# Changing a minibinder against Phloem protein 2-A1

The binder covered a surface of Phloem protein 2-A1, from Pentapetalae, where strands bearing charged side chains meet loops rich in tryptophan and histidine.

Target sequence: MQKKWVDEKSGHSGFMLYPRSLYITWGHTEHWDWKCFKETSDENIEVARLSHVCWLDVRGKLQISDLSPGTVYEITYVVKLEKRASGWELPIKLRLSLPDGTVKVRQVSLFEKPRGRDIELQVGTFEAQENEEREVCFDLYEHGGHWKSGLIIKGAVVKPKI

Starting binder, 80 residues: MTKEEREGLKALKKALKKFRAFVKENWGILGDEDKRPLLDDEFEALSDAVFKSGKKAGFSSKQYGYMAYRIIRYYRLKNQ

Backbone model:
Amino acid sequence: MQKKWVDEKSGHSGFMLYPRSLYITWGHTEHWDWKCFKETSDENIEVARLSHVCWLDVRGKLQISDLSPGTVYEITYVVKLEKRASGWELPIKLRLSLPDGTVKVRQVSLFEKPRGRDIELQVGTFEAQENEEREVCFDLYEHGGHWKSGLIIKGAVVKPKI
Amino acid sequence: MTKEEREGLKALKKALKKFRAFVKENWGILGDEDKRPLLDDEFEALSDAVFKSGKKAGFSSKQYGYMAYRIIRYYRLKNQ
């Protein structure tokens, strides 16, 4: 499930990919809890709450042909840490992959992020190429052997960067 | 240990062997972020067998989740 809107500053479309449109490793198992989110106008939107994993792996993708050619887009994961979230002492990784083979990886620490409110994690930016029919991929992951818990994935936002 | 738990343990050993073989034989795809989705259905089915049998054997979700994770971690490290 995703949502499309028109960005008022640019006039180009923005996209919200909700967690059910993301690829979450073992997201169908008891390692993740799916909860309805009522803080939006869409009362039946599910978010993915991480119960516990070592292998945190969340992957998003979007057809570049759905974007405005020549426009620079910013991709952001929107997440939240529960009060009892644990296992975030090491940075997580955010990866942007383009069809031309470009890969950008950033590390971000959740350790000192506030609990109980939305956190925006910028994956990266890219320019939408004309006549590109393939996808942009944007991943959030941490594959270390420590247990991670209490992360809520609210979705990924793909919007014009003015 | 109950009869059901003993049966679960036998099933778990078999499921782990199958999952390990799958990860080993397919690491060229599983370790490639662009190609990994080609095997998502089989990866899910084989890891679910580990989780179901691990639960039957009396393990917690942390325990049987780690058993599957260890297999992936091994081949990731071996192929760095």
């Amino acid at each position: 499930m995703q949502k499309k809107w028109v960005d008022e500053k640019s006039g180009h479309s923005g996209f919200m990919l909700y967690p059910r449109s993301l690829y979450i490793t073992w997201g169908h198992t008891e390692h993740w809890d799916w909860k309805c989110f009522k803080e939006t106008s869409d009362e039946n939107i599910e978010v993915a709450r991480l119960s516990h994993v070592c292998w945190l792996d969340v992957r998003g993708k979007l057809q570049i042909s759905d974007l405005s050619p020549g426009t620079v887009y910013e991709i952001t994961y929107v997440v939240k840490l529960e009060k009892r979230a644990s296992g975030w002492e090491l940075p997580i990784k955010l990866r942007l992959s383009l069809p031309d083979g470009t890969v950008k990886v950033r590390q971000v620490s959740l350790f000192e992020k506030p609990r109980g409110r939305d956190i925006e994690l910028q994956v990266g930016t890219f320019e939408a190429q004309e006549n590109e029919e393939r996808e942009v991929c944007f991943d959030l992951y941490e594959h270390g052997g420590h247990w991670k818990s209490g992360l809520i994935i609210k979705g990924a936002v793909v919007k014009p960067k003015i | 240990m109950t009869k059901e738990e003993r049966e679960g343990l036998k099933a778990l050993k078999k499921a782990l062997k199958k999952f390990r073989a799958f990860v080993k034989e397919n690491w060229g795809i599983l370790g490639d972020e662009d190609k990994r989705p080609l095997l998502d259905d089989e990866f899910e089915a084989l890891s679910d067998a580990v989780f179901k049998s691990g639960k039957k054997a009396g393990f917690s979700s942390k325990q049987y989740g780690y058993m599957a994770y260890r297999i992936i971690r091994y081949y990731r490290l071996k192929n760095q």

Every structure here was predicted and every binding outcome inferred from those predictions, with nothing measured. Each round altered the working design, meaning the best binder up to that point.

## Round 1: R36M

Arg36, in a binder loop, formed a salt bridge with target Asp57. Predicted affinity after R36M stood far below that of the working design, and the variant could not be placed confidently. Methionine is long but uncharged, so losing the bridge was the likely cause.

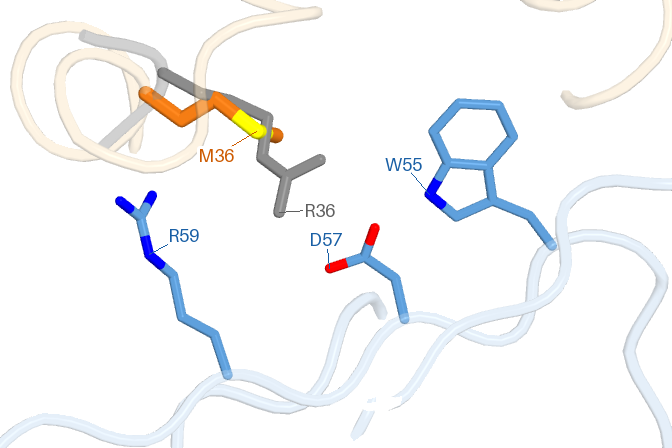
R36M overlaid on the earlier pose, with the old side chain gray, the new one orange, and target Trp55, Asp57 and Arg59 blue. Each close-up shows one of several predicted models, with close polar atoms joined by dashes; the text counts only contacts that most of the models share.

## Round 2: K62R

Binder Lys62, in helix 3, lay against target His52 and Trp147. When K62R was applied, predicted binding stayed about flat, and the change was not kept. Arginine touched the same rings, suggesting that either long, positive side chain suited them. Elsewhere, binder Asp34 gained a salt bridge with target Arg95, to no evident benefit.

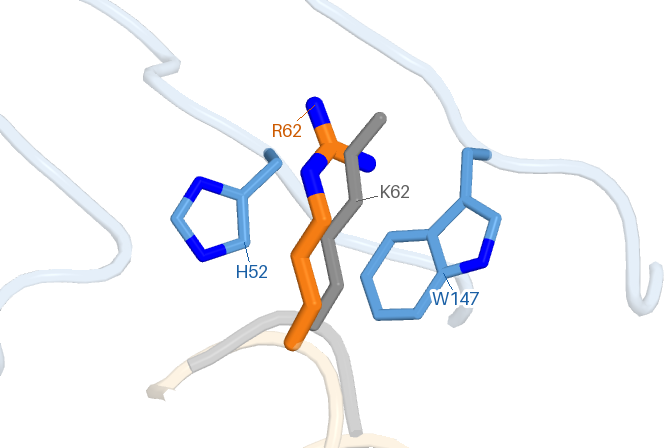
K62R beside target His52 and Trp147.

## Round 3: R76Y

Arg76, in binder helix 3, touched target Trp55 and His143 and hydrogen-bonded to the latter's backbone. The computed effect of R76Y on binding was essentially null, so arginine stayed. Tyrosine retained only the Trp55 contact, implying that this position's hold on His143 was dispensable.

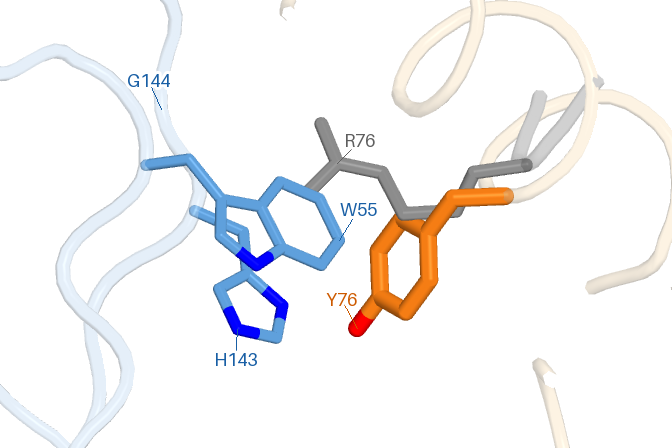
R76Y with target Trp55, His143 and Gly144.

## Round 4: A68F

Binder Ala68, in helix 3, rested on target Trp26. Modelled affinity after A68F fell below that of the working design, with no reliable pose. A phenyl ring probably needed more room than the methyl group had occupied.

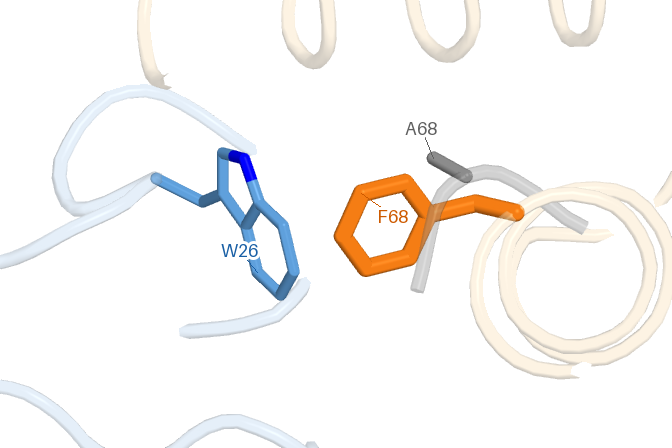
A68F next to target Trp26.

## Round 5: K55R and K62R

Lys55, in binder helix 2, had no steady target contact, while Lys62 lay on target His52 and Trp147. With K55R and K62R applied, predicted binding went up, and both entered the working design. Arg55 formed a salt bridge with target Glu30, and Arg62 kept the existing ring contacts. Since K62R alone had been neutral, the new bridge probably supplied the gain.

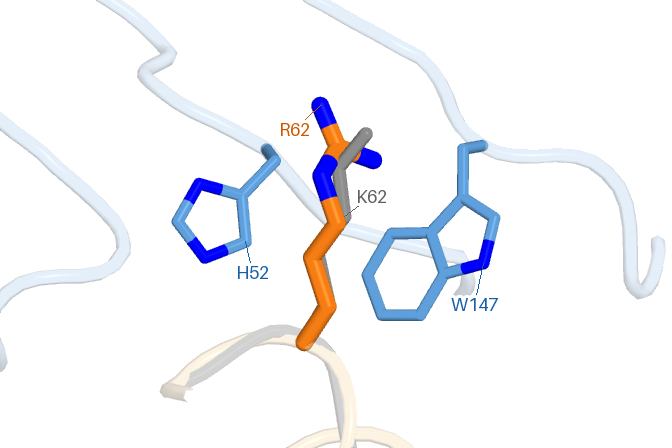
K62R, one of the paired changes, with target His52 and Trp147.

## Round 6: F51Q and R62Y

Phe51, in binder helix 2, covered target Trp26 and Thr29, and Arg62 met target His52 and Trp147. The predicted effect of F51Q with R62Y was strongly unfavorable, and no dependable complex emerged. Losing aromatic packing at position 51 or positive charge at 62 could have been responsible, but the two were not separated.

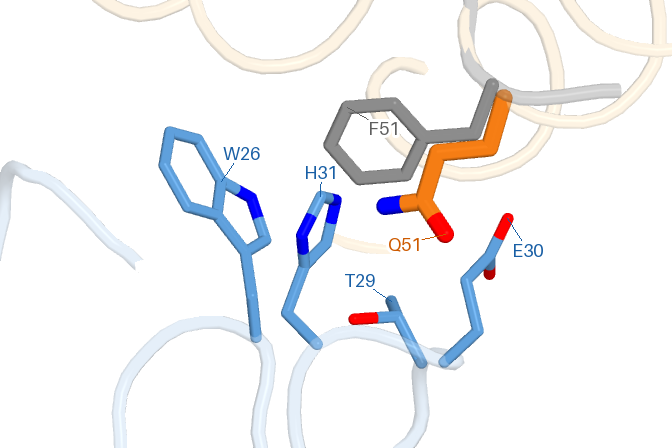
F51Q overlaid on the earlier pose, near target Trp26, Thr29, Glu30 and His31.

## Round 7: R36M

In the binder now carrying Arg55 and Arg62, loop residue Arg36 still paired with target Asp57. Computed affinity after R36M stood far below that of the working design. Placement was again uncertain, so the added bridge to target Glu30 apparently could not substitute for this one.

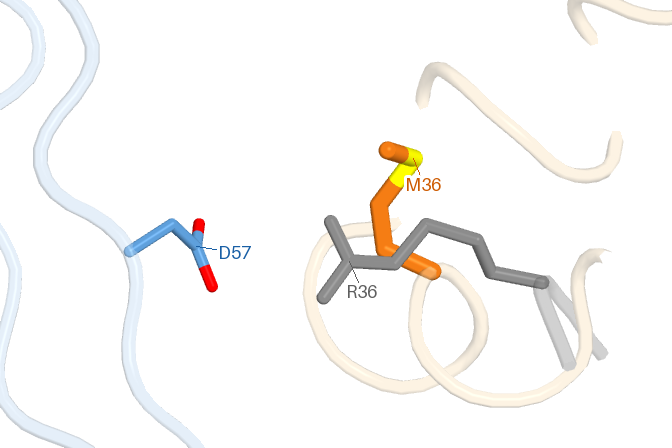
R36M overlaid on the earlier pose, beside target Asp57.

## Round 8: L38P

Leu38, in the binder loop, made no lasting contact with the target. When L38P was applied, modelled binding went up, and the change was carried forward.

Proline made no lasting contact either, but the interface around it shifted. Binder Trp27 reached target Trp55, and binder Arg36 settled against target Arg95 despite their like charges. Binder Glu33 lost its salt bridge with that arginine and its backbone hydrogen bond to target Arg59. Proline restricts backbone rotation and may have favored a better-fitting loop shape.

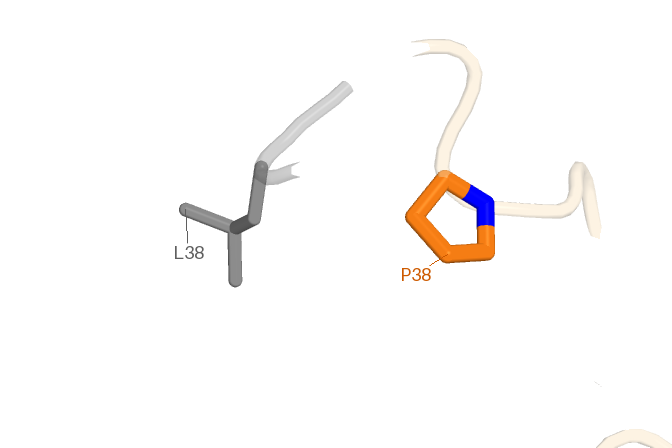
L38P with the old binder overlaid on the new pose and no target residue near enough to draw.

## Round 9: R36M

With Pro38 in the loop, binder Arg36 bridged to target Asp57 and lay against the positively charged target Arg59 and Arg95. The predicted effect of R36M was unfavorable, though less severe than before. Met36 touched target Trp55 and made a backbone hydrogen bond to Arg59, while binder Leu39 reached target Thr25. These contacts may have partly offset the missing bridge.

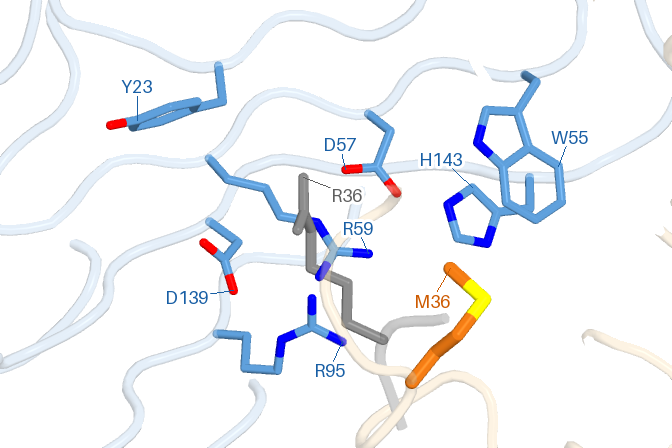
R36M among target residues including Trp55, Asp57, Arg59 and Arg95.

## Round 10: R62E and A68T

In binder helix 3, Arg62 touched target His52 and Trp147, and Ala68 touched target Trp26. Expected affinity after R62E and A68T dropped far below that of the working design, without a trustworthy pose. A negative charge suits tryptophan's electron-rich face poorly, and branched threonine might have crowded Trp26. Either or both could explain the loss.

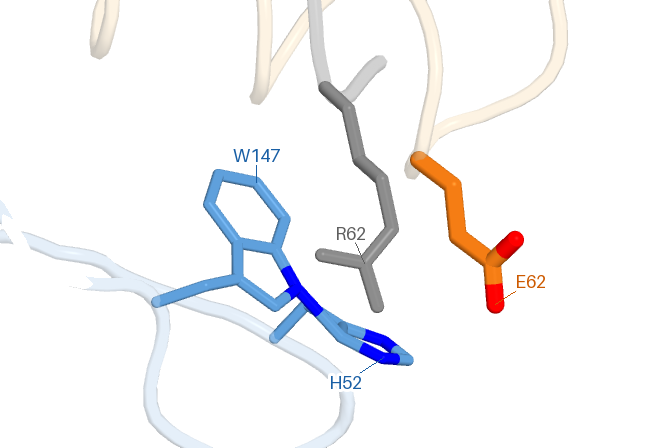
R62E beside target His52 and Trp147.

## Round 11: F43Y

Binder Phe43, in helix 2, leaned on target Trp26. When F43Y was applied, predicted binding went down sharply, and the binder's position became uncertain. Tyrosine adds only a hydroxyl, which perhaps lacked space or a hydrogen-bond partner here.

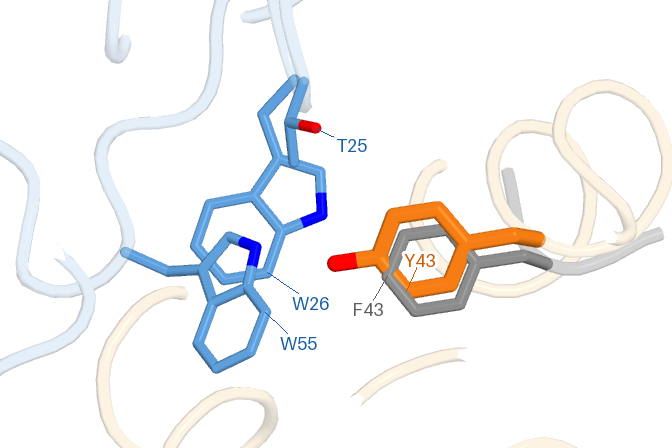
F43Y with target Thr25, Trp26 and Trp55.

## Round 12: D48H

Asp48, in binder helix 2, touched and hydrogen-bonded to target His28. The computed effect of D48H was favorable, and it joined the working design. His48 only grazed target Thr29, while binder Glu44 gained a hydrogen bond to the backbone of target Trp26. Histidine's own contacts did not explain the gain, which may have come from a small repositioning of the helix.

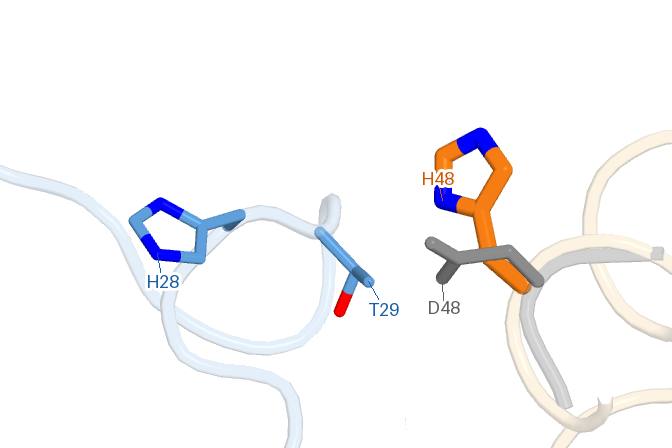
D48H near target His28 and Thr29.

## Round 13: A68P

Binder Ala68 still sat against target Trp26. Predicted affinity after A68P stood far below that of the working design. Proline scarcely reached Trp26, and although contacts appeared elsewhere, binder Trp27 and Tyr69 both came off target Trp55. Lacking a backbone amide hydrogen, proline probably distorted helix 3.

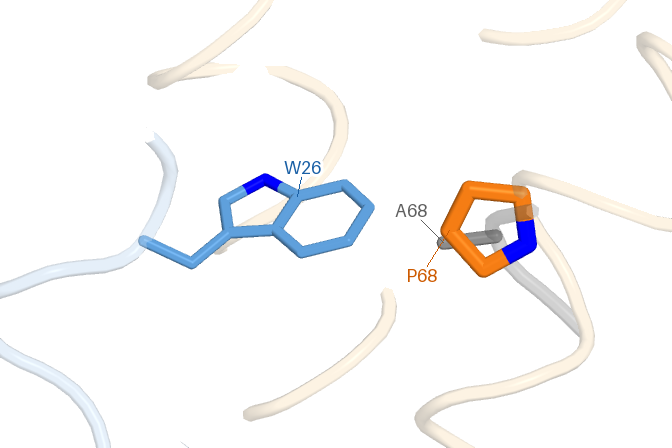
A68P next to target Trp26.

## Round 14: S61R

Ser61, in binder helix 3, touched target Glu30 and hydrogen-bonded to target His52. With S61R applied, modelled binding went down steeply. Arginine lay against target Glu30 and His31, hydrogen-bonding to the Glu30 backbone and to target Ser51. Binder Arg62 took up a bond to His52, and binder Glu33 paired with target Lys93. These added contacts left the loss unexplained, though fitting a bulky residue here may have carried a cost.

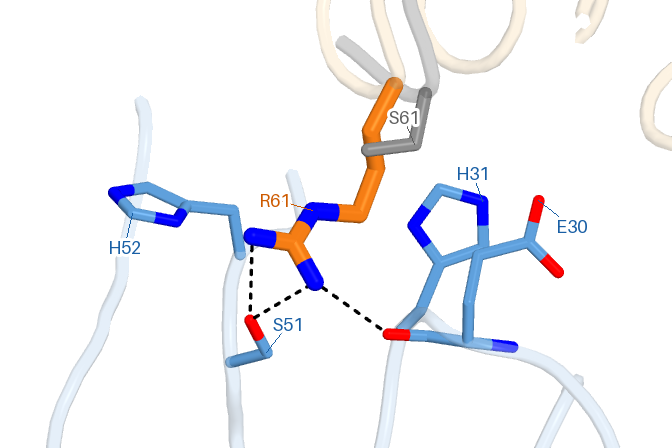
S61R with target Glu30, His31, Ser51 and His52.

## Round 15: I72P

Binder Ile72, in helix 3, contacted both Trp26 and Trp55 of the target. The predicted effect of I72P was severely unfavorable, leaving no convincing pose. Proline likely disrupted the helix as well as removing nonpolar packing on both rings.

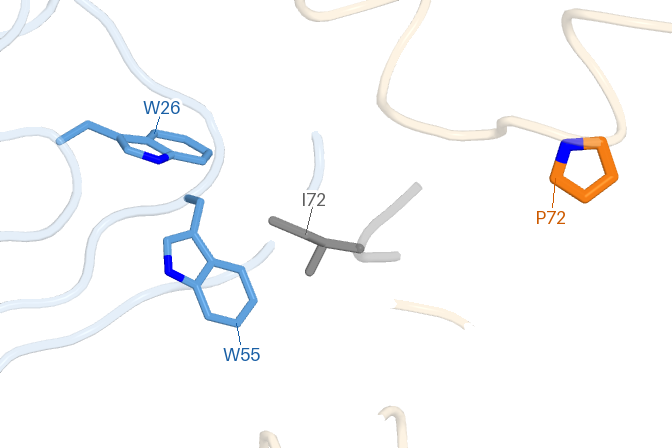
I72P overlaid on the earlier pose, with target Trp26 and Trp55.

## Round 16: K35W

Lys35, in the binder loop, just brushed target Arg95. Computed affinity after K35W stood below that of the working design. The new ring met target Trp55, but binder Arg36 lost its packing against Arg95, and binder Leu39 left target Asp57. The added contact apparently did not repay the disturbance to the loop.

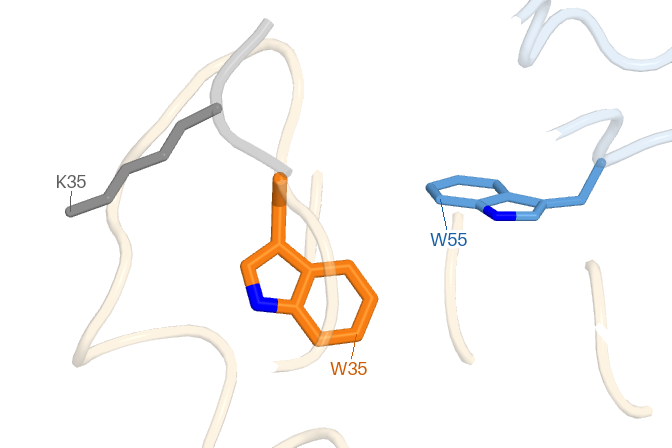
K35W near target Trp55, with the old binder overlaid on the new pose.

## Round 17: Y64L

Tyr64, in binder helix 3, lay against target Glu30 and hydrogen-bonded to it. When Y64L was applied, predicted binding fell greatly. Leucine found no steady partner, and among other shifts, binder Tyr69 lost its bond to the backbone of target His143. Tyrosine's reach and hydroxyl both plausibly mattered.

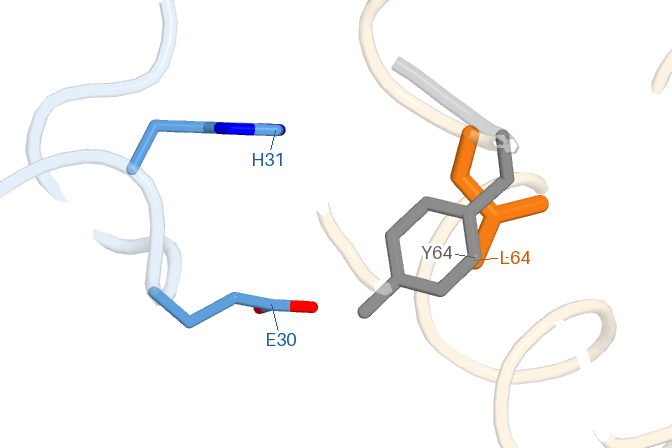
Y64L beside target Glu30 and His31.

## Round 18: Y69M

Binder Tyr69, in helix 3, nestled against target Cys54, Trp55 and His143 through Gly145, hydrogen-bonding to the backbones of His143 and Gly145. The modelled effect of Y69M was strongly unfavorable, and no reliable placement was found. Methionine presumably could replace neither the ring's broad packing nor its hydroxyl.

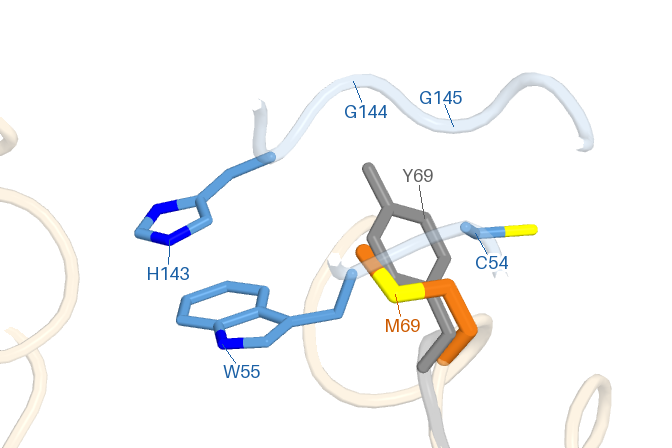
Y69M with target Cys54, Trp55, His143, Gly144 and Gly145.

## The design with L38P, D48H, K55R and K62R

The best design came from round 12 and was predicted to bind far better than the start, with a confidently modelled interface.

Final sequence: MTKEEREGLKALKKALKKFRAFVKENWGILGDEDKRPPLDDEFEALSHAVFKSGRKAGFSSRQYGYMAYRIIRYYRLKNQ

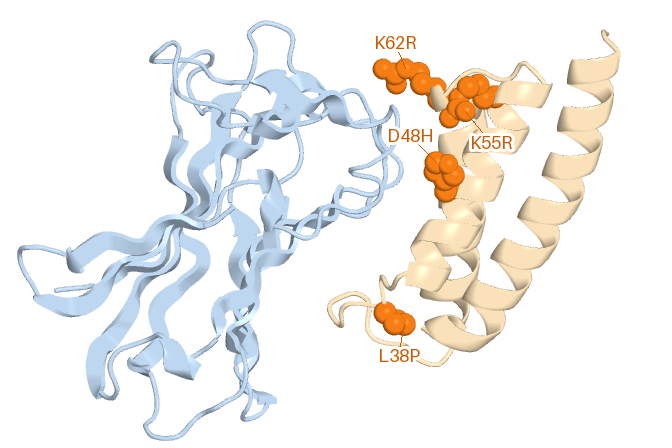
The final complex, with the target pale blue, the binder pale orange, and the side chains changed by L38P, D48H, K55R and K62R as orange spheres.

## What this target wants from a binder

The predictions favored close nonpolar packing around target Trp26, supplied by binder Phe43, Phe51, Ala68 and Ile72, although Phe51 was never changed alone. They also favored hydrogen-bonding tyrosines at binder positions 64 and 69, facing target Glu30 and the His143 loop respectively, and a small serine at 61.

Arginines at binder positions 36 and 55 complemented target Asp57 and Glu30, while lysine and arginine served about equally at 62. Binder Pro38 and His48 seemed to help indirectly, and position 76 tolerated tyrosine.

The predictions disfavored extra bulk at binder positions 35, 43, 61 and 68, proline at 68 or 72 in helix 3, uncharged methionine at 36, and nonaromatic replacements for Tyr64 and Tyr69. Added contacts alone did not ensure stronger predicted binding.